Mutating a nanobody against a DUF192 domain-containing protein

The target was a DUF192 domain-containing protein from a Pseudomonadota bacterium.

Target sequence: MSVGALRLLTGILIAGYSGGAVSAQDALTVVRRDGVAIYYQIELVDDPGSRTRGLMWRESLPRRTGMYFDFGRPQRVRMWMRNTLIPLDMLFVSEPGVLVDIKRNTSPGSLRLVGPSQAVRYVLEINGGEASEFDFTIGDRFILSQRRDPVHAK

Starting nanobody, numbered sequentially rather than by an antibody scheme: QVQLQESGGGLVQAGGSLRLSCATSTHISSIAAAAWFRQAPGKEREFVAVLVIRSGDTDYANSVKNRFTISRDNAKNTVYLQMNSLKPEDTAVYYCAARLGGYVGTIIEDYKNWGQGTQVTVSS

Modelled complex:
């Protein structure tokens, strides 16, 4: 069936919100080692300014949303919770897109450095507890689908 | 903007010790994290050590762990790198760097305040 009954999940247009372009976020698919796919809407941050700001001062994150840090190349990455108001799970991802470490339920405001000893390229930050809720484990695959639709991007 | 000035570099035999100093132009409490990086001839600048000023938390590159110690003296507005058991491969220009705010404490591209560097040469 070339057409199928596939319902298109378009980006959510939040009517009545003045919160900006939340509905225009990139998508990240986490494929667990058992084959189950969990879908996240993420803000991709790939420059020093946006990576430095991170999730500072955010009072909440919607479920299945997060911030995906791209450091441009594999390197030693350490994160902290400076000016961060909510607990986070931090998922450390190699350049091929493989989960290599999880730091769970980080403490809001903590200045303790966290991160793995091995080089990583990406970090996903999500609500504290979601990594356990969705049973993310080492070896899960992270597939970024950026907002790239040349046919519809006029 | 913070000005940083390294000192204490020099020539030392393998197995020896050296302490580098990084004087800051502002009170050290205004700095979120201070770090040391190094660059050997023909190589990219690499992370060595970082200190989070308020918490005292530290991290080190694997190649220097247990040999180097980053510390600070608040009264002197100075960050130190104590380098013990030096090896010829530690030969490099050592740079002090600082962040006044931020989220990530060890990524070279995120540091905007740098000293001019001090040469460390370890002879075999």
């Amino acid at each position: 069936m070339s057409v199928g009954a596939l319902r298109l999940l378009t980006g959510i247009l939040i009517a009545g919100y003045s919160g900006g372009a939340v509905s225009a976020q990139d998508a990240l698919t986490v494929v667990r080692r058992d084959g189950v796919a969990i879908y996240y809407q993420i803000e991709l941050v790939d420059d020093p300014g946006s990576r430095t700001r991170g999730l500072m001062w955010r009072e909440s994150l919607p479920r299945r949303t997060g911030m995906y840090f791209d450091f441009g190349r594999p390197q030693r990455v350490r994160m902290w919770m400076r000016n961060t108001l909510i607990p986070l799970d931090m998922l450390f991802v190699s350049e091929p897109g493989v989960l290599v470490d999880i730091k769970r339920n980080t403490s809001p405001g903590s200045l303790r450095l966290v991160g793995p000893s091995q080089a990583v390229r990406y970090v996903l930050e999500i609500n504290g507890g979601e990594a356990s809720e969705f049973d993310f484990t080492i070896g899960d695959r992270f597939i970024l689908s950026q907002r790239r639709d040349p046919v519809h991007a006029k | 903007q913070v000005q940083l000035q390294e000192s204490g570099g020099g020539l030392v035999q393998a197995g020896g010790s050296l302490r580098l100093s990084c004087a800051t132009s502002t009170h050290i409490s205004s700095i979120a994290a201070a770090a040391w990086f190094r660059q050997a001839p023909g190589k990219e600048r690499e992370f060595v050590a970082v200190l989070v000023i308020r918490s005292g938390d530290t991290d080190y590159a694997n190649s220097v762990k247990n040999r180097f110690t980053i510390s600070r003296d608040n009264a002197k507005n100075t960050v130190y790198l104590q380098m013990n058991s030096l090896k010829p491969e530690d030969t490099a220009v050592y740079y002090c760097a600082a962040r006044l705010g931020g989220y990530v404490g060890t990524i070279i591209e995120d540091y905007k305040n740098w000293g001019q560097g001090t040469q460390v040469t370890v002879s075999s």

Every structure and binding outcome here was predicted from modelled complexes, and none was measured.

1. A33I+R99K+T106W was predicted to be harmful. In CDR1, I33 settled against the target's W80, which alanine had only grazed. In CDR3, however, K99 did not keep the arginine's hydrogen bond to target T52, and W106 lay against target R76 without the threonine's hydrogen bonds to the backbone of R76 and R78. The salt bridge from binder E109 to target R73 also disappeared. The polar losses may have outweighed the added packing, though no single mutation could be blamed. The starting design remained the parent sequence.

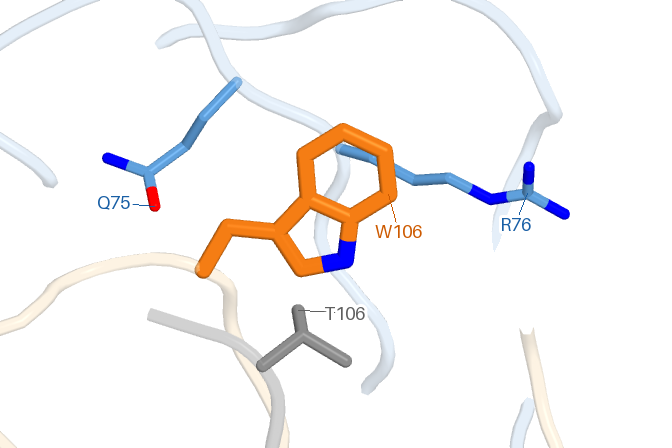
T106W beside target Q75 and R76, with the old side chain in gray, the new one in orange and target residues in blue. Dashes in these pictures mark polar contacts in a single prediction; the text counts only contacts that most of the models share.

2. With A33K, predicted binding was much weaker. The CDR1 alanine had sat at the edge of the target's W80, and with lysine there the nanobody could no longer be placed reliably. A long, charged side chain may have lacked both the room and the access to water it needed.

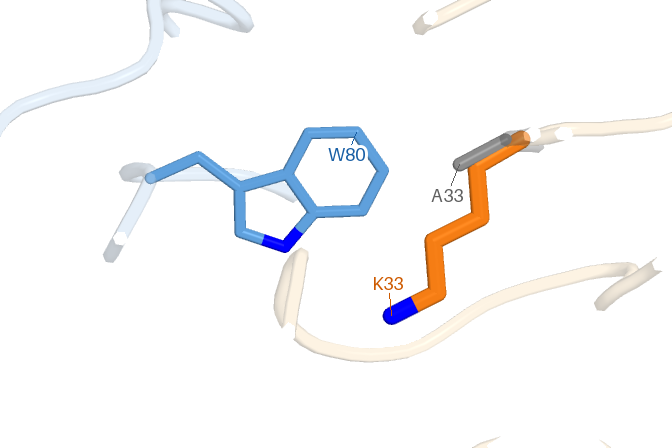
A33K and target W80.

3. S55Q came out far behind in the prediction. This CDR2 serine had rested against the target's L111, and the glutamine variant gave no trustworthy binding arrangement. Both residues are polar and uncharged, so the extra length was a plausible cause, although that modest contact hardly explained so large a drop.

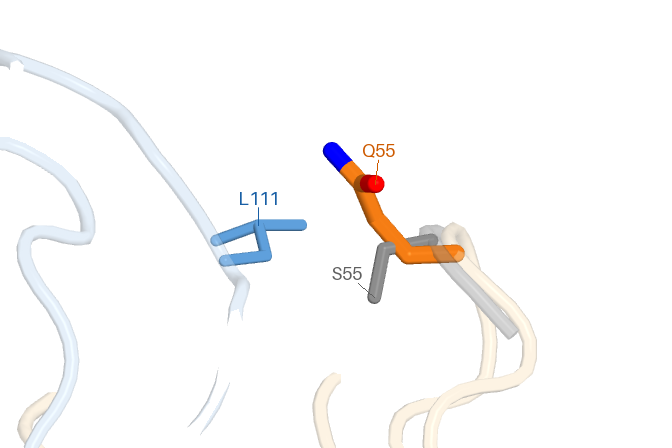
S55Q next to target L111.

4. The modelled interface deteriorated sharply with D57H+G101Q+V104L, and the nanobody's position became uncertain. In CDR2, D57 had formed a salt bridge with the target's R112 and a hydrogen bond to the backbone of L113. In CDR3, G101 had skimmed target T52 and R82, while V104 had nestled against F71 and M79. The variant removed a negative charge and added bulk to CDR3, and either could have been responsible.

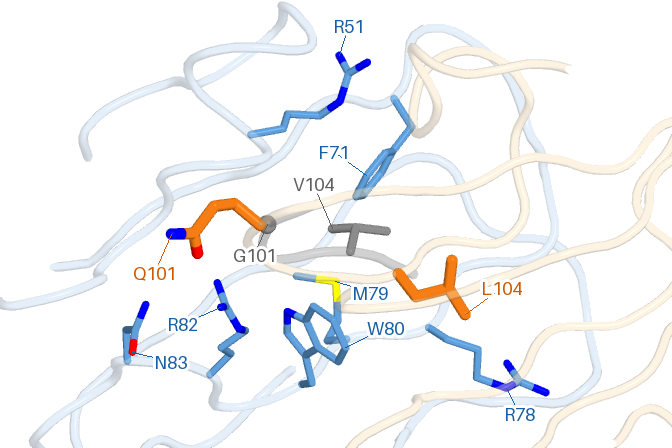
V104L and G101Q among target R51, F71, M79, W80 and R82.

5. I107M was predicted to be very harmful. The CDR3 isoleucine had fitted against the target's F71, Q75 and V77, whereas methionine yielded no dependable complex. Methionine is also hydrophobic, but it is unbranched and more flexible, which suggested that this patch needed a particular shape as well as a nonpolar side chain.

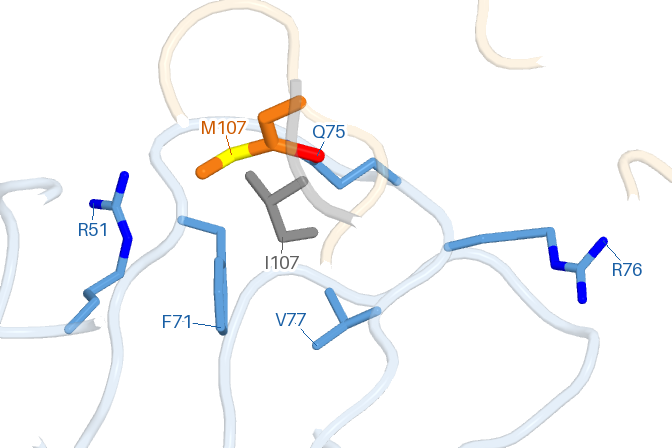
I107M with target F71, Q75 and V77.

6. Predicted binding was greatly reduced by D59W. The CDR2 aspartate had made salt bridges with the target's R76 and R78, and without it the model found no convincing way to dock the nanobody. Tryptophan can stack on arginine, but a large neutral ring was apparently a poor substitute for a compact negative charge between these positive side chains.

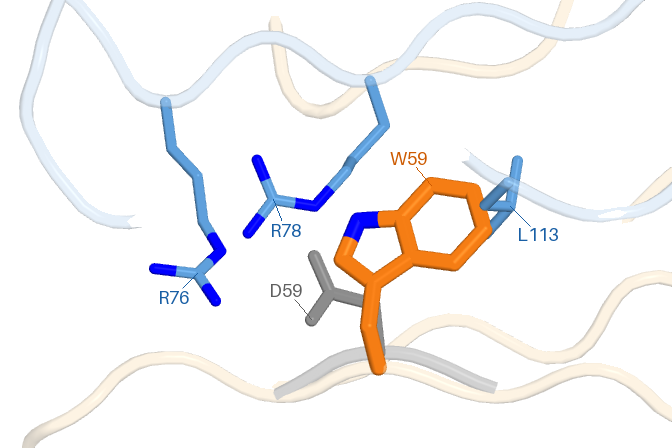
D59W near target R76, R78 and L113.

7. D57Q fell far behind the parent sequence in the prediction, with no reliable placement on the target. Glutamine could still form hydrogen bonds, but it lacked the charge that had paired with target R112, and its longer reach may have spoiled the bond to the L113 backbone. This loss also showed that a change at binder position 57 alone could account for a drop like that of variant 4.

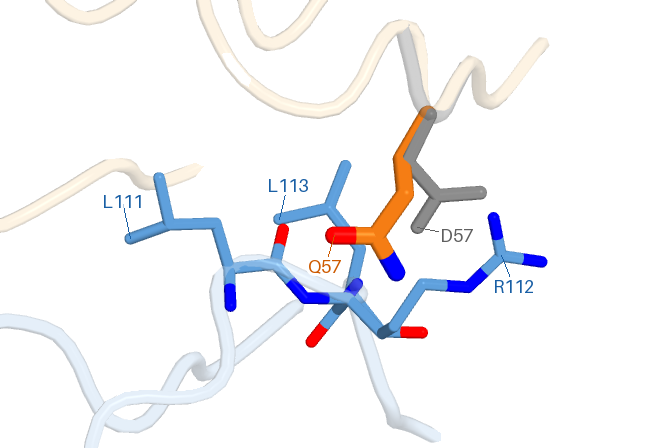
D57Q alongside target L111, R112 and L113.

8. For I107W, predicted binding was weaker. The ring lay against the target's R73 and Q75, giving up the isoleucine's contacts with F71 and V77. The interface shifted around it: binder Y103, V104 and T106 gained hydrogen bonds to target R51, R78 and Q75, respectively. Meanwhile, binder F47 left target R76, Y103 stopped packing against target T52, and T106 lost its bond to the R76 backbone. The tryptophan seemed too large for the isoleucine's hydrophobic niche, and the new bonds did not compensate.

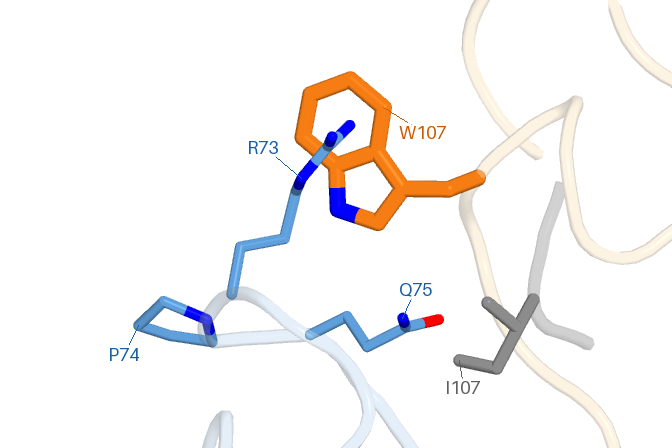
I107W with target R73, P74 and Q75.

9. A32R made the modelled interface much worse. The CDR1 alanine had pressed its methyl group against the target's W80, and the arginine variant produced no credible complex. As with the lysine next door, a long positive side chain was probably hard to accommodate, and the target's nearby R82 may have added repulsion.

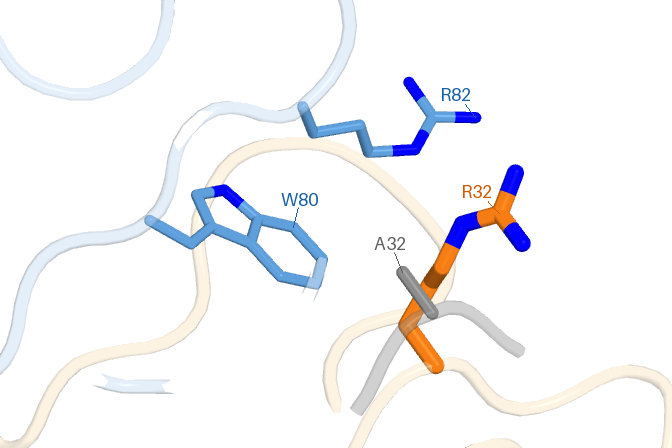
A32R beside target W80 and R82.

10. D59T+T106R+D110W was predicted to be severely harmful, leaving the binding mode unresolved. Binder D59 had paired with the target's R76 and R78, and T106 had bonded to their backbone. D110, in CDR3, had touched target P48 and formed a salt bridge with R51. Removing two acids and adding an arginine probably suited this arginine-rich surface badly, although the individual effects could not be separated.

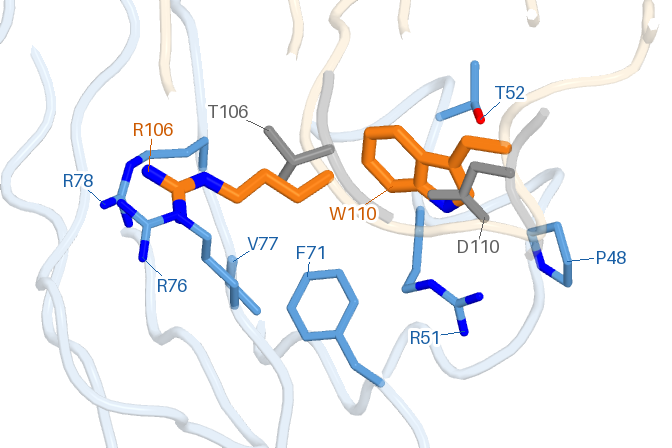
D110W and T106R with target P48, R51, R76 and R78.

11. With G102S+T106S+I107Y, predicted binding was far weaker, and no well-defined complex emerged. All three mutations lay in CDR3. G102 had hydrogen-bonded through its backbone to the target's W80, T106 had held R76 and R78, and I107 had covered F71, Q75 and V77. Serine at 106 kept the hydroxyl but lost a methyl group, while the other mutations added bulk. The tyrosine was a reasonable suspect given the earlier results at 107, but it was not tested alone.

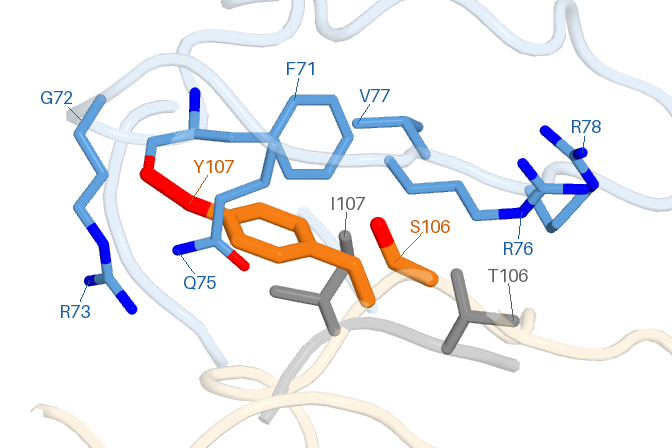
I107Y and T106S near target F71, Q75, R76, V77 and R78.

12. V52L came out a long way behind in the prediction. The CDR2 valine had been tucked against the target's W80 and L113, and with leucine the model could not settle on an arrangement. Leucine adds just one carbon and moves the branch outward, so the space here was probably tight.

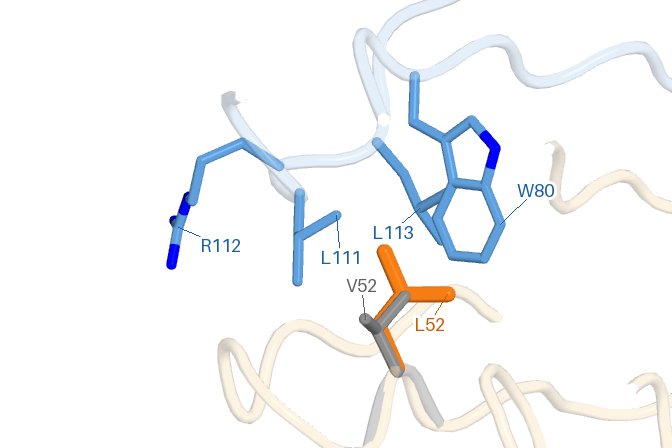
V52L with target W80, L111 and L113.

13. V52G+R99D+Y103H greatly reduced predicted binding and gave no reliable structure for the complex. Glycine removed the side chain that had met the target's W80 and L113, and aspartate reversed the charge of the residue that had bonded to target T52. Histidine replaced a CDR3 tyrosine with extensive contacts, including target R51, M56, F69, M79 and W80. With so much altered together, the variant said little about any one position.

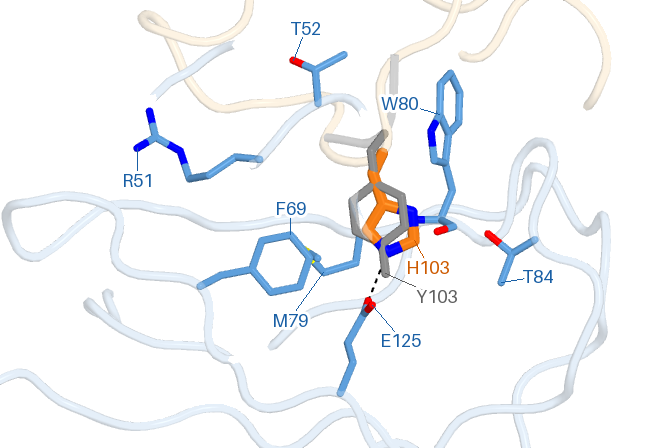
Y103H among target R51, T52, F69, M79, W80 and E125.

14. With Y103T, predicted binding was much stronger. The tyrosine had packed against the target's R51, T52, M56, F69, M79, W80 and E125, with hydrogen bonds to E125 and the T52 backbone. Threonine kept the M56 contact, hydrogen-bonded to the backbone of R51 and paired its own backbone with that of W80. Binder G105 also gained a backbone bond to target R78. The smaller residue may have let CDR3 lie closer along the target's main chain, so the tyrosine's many contacts had not necessarily meant a good fit. This variant became the parent sequence.

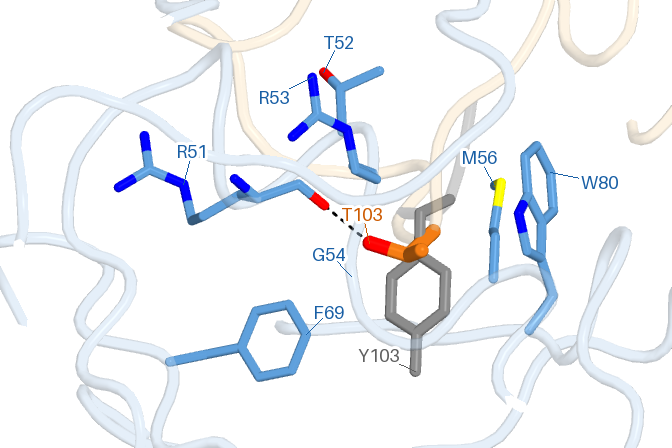
Y103T with target R51, T52, M56, F69 and W80.

15. I107L was predicted to be strongly harmful. Leucine touched the target's F71 and Q75, just as isoleucine did in the new parent sequence, so the visible differences lay elsewhere. Binder T106 lost its bond to the backbone of target R78, E109 traded its salt bridge with R73 for contact with P48, and D110 left P48. Binder V52 gained contact with target L111, and T103 a backbone bond to T52. Moving the side-chain branch may have nudged CDR3 out of position, though the contacts only partly explained the size of the loss.

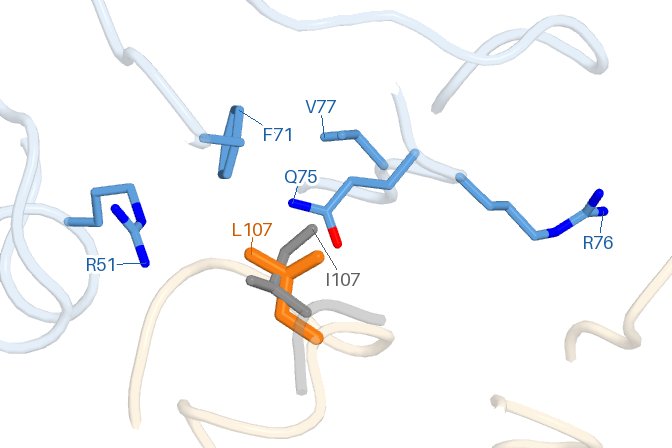
I107L near target F71, Q75 and V77.

16. The modelled interface improved with I108V. Both residues at this CDR3 position only brushed the target's R73 and Q75, so the contacts offered no explanation. Valine keeps the branch near the backbone while dropping one carbon, which might have helped the loop settle. I108V joined Y103T in the parent sequence.

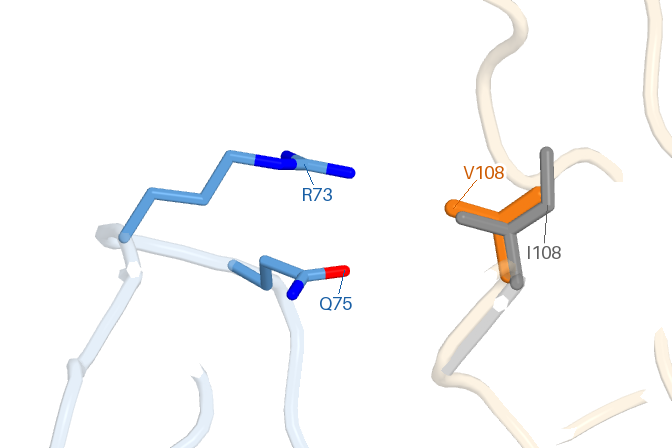
I108V beside target R73 and Q75.

17. R54E left predicted binding essentially unchanged. Arginine and glutamate at this CDR2 position both leaned on the target's L111, and neither formed a salt bridge. The contact probably relied on the nonpolar stem that both side chains share, making the sign of the charge unimportant. The parent sequence kept R54.

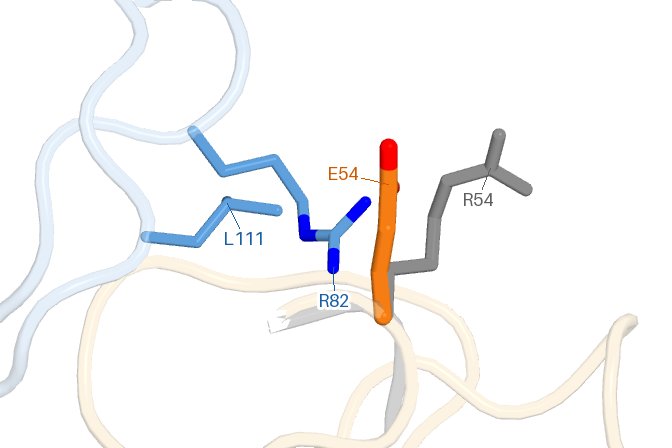
R54E with target R82 and L111.

18. V52A+R54E+G105L came out ahead in the prediction. In CDR3, L105 kept the glycine's backbone bond to the target's R78 and added packing against W80 and L113. A52 still touched W80 but no longer reached L113, and E54 stayed on L111. Binder T103 gained hydrogen bonds to the backbone of target T52 and contact with F69, while binder A33 lost contact with W80. Shrinking residue 52 may have made room for the leucine to cover the same hydrophobic patch from CDR3. R54E had been neutral alone, but neither of the other mutations was isolated, so the gain belonged to the combination. All three were kept.

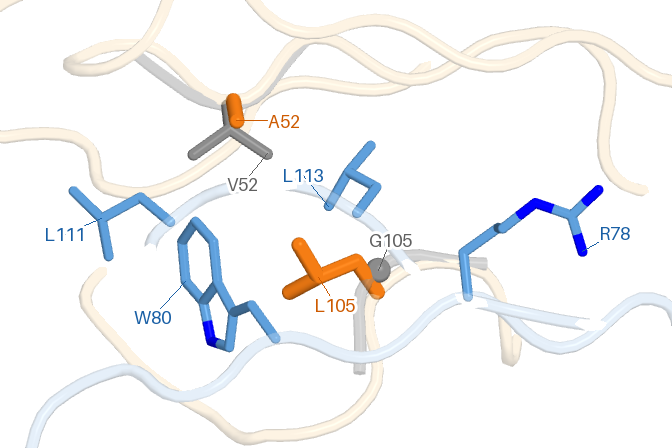
V52A and G105L with target R78, W80, L111 and L113.

The best design carried V52A+R54E+Y103T+G105L+I108V. Its interface was modelled with confidence, and its predicted binding was far stronger than that of the starting nanobody.

Final sequence: QVQLQESGGGLVQAGGSLRLSCATSTHISSIAAAAWFRQAPGKEREFVAVLAIESGDTDYANSVKNRFTISRDNAKNTVYLQMNSLKPEDTAVYYCAARLGGTVLTIVEDYKNWGQGTQVTVSS

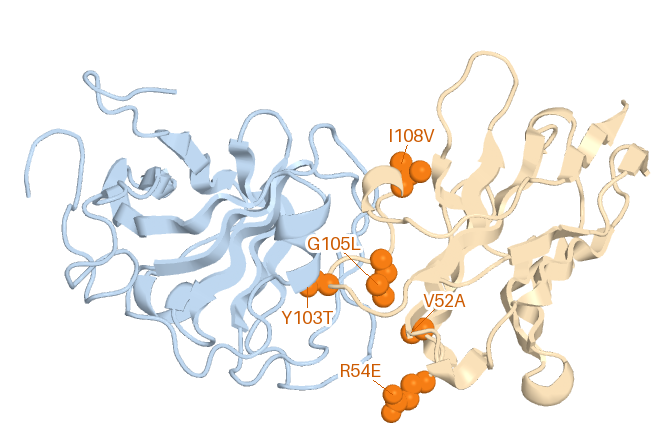
The whole final complex, with the target in pale blue, the binder in pale orange and side chains that differ from the start as orange spheres.

The predictions favor a CDR3 that lies close along the target's backbone from R76 to W80. That meant glycine at binder position 102, a small threonine rather than tyrosine at 103, and a threonine at 106 whose hydroxyl could reach the main chain. Binder R99 supplied a further hydrogen bond to target T52.

They also favor closely fitted hydrophobic side chains. Binder V104 covered target F69, F71 and M79, while I107 met F71 and Q75 and fared better than methionine, leucine or tryptophan. Target W80 and L113 were well served by binder L105 together with A52, with A32 also on W80. Valine was preferred to isoleucine at binder position 108, for reasons that remained unclear.

Around this core, the models favor acids facing the target's arginines: binder D59 for R76 and R78, E109 for R73, and D110 for R51. Binder D57 was also worth keeping, although in the final complex it held target L113 and no longer paired with R112. Position 54 accepted either charge. The changes to avoid, according to these predictions, are long positive side chains at binder positions 32 and 33, extra bulk at 52 or 55, loss of the aspartate at 57 or 59, and even conservative replacement of I107.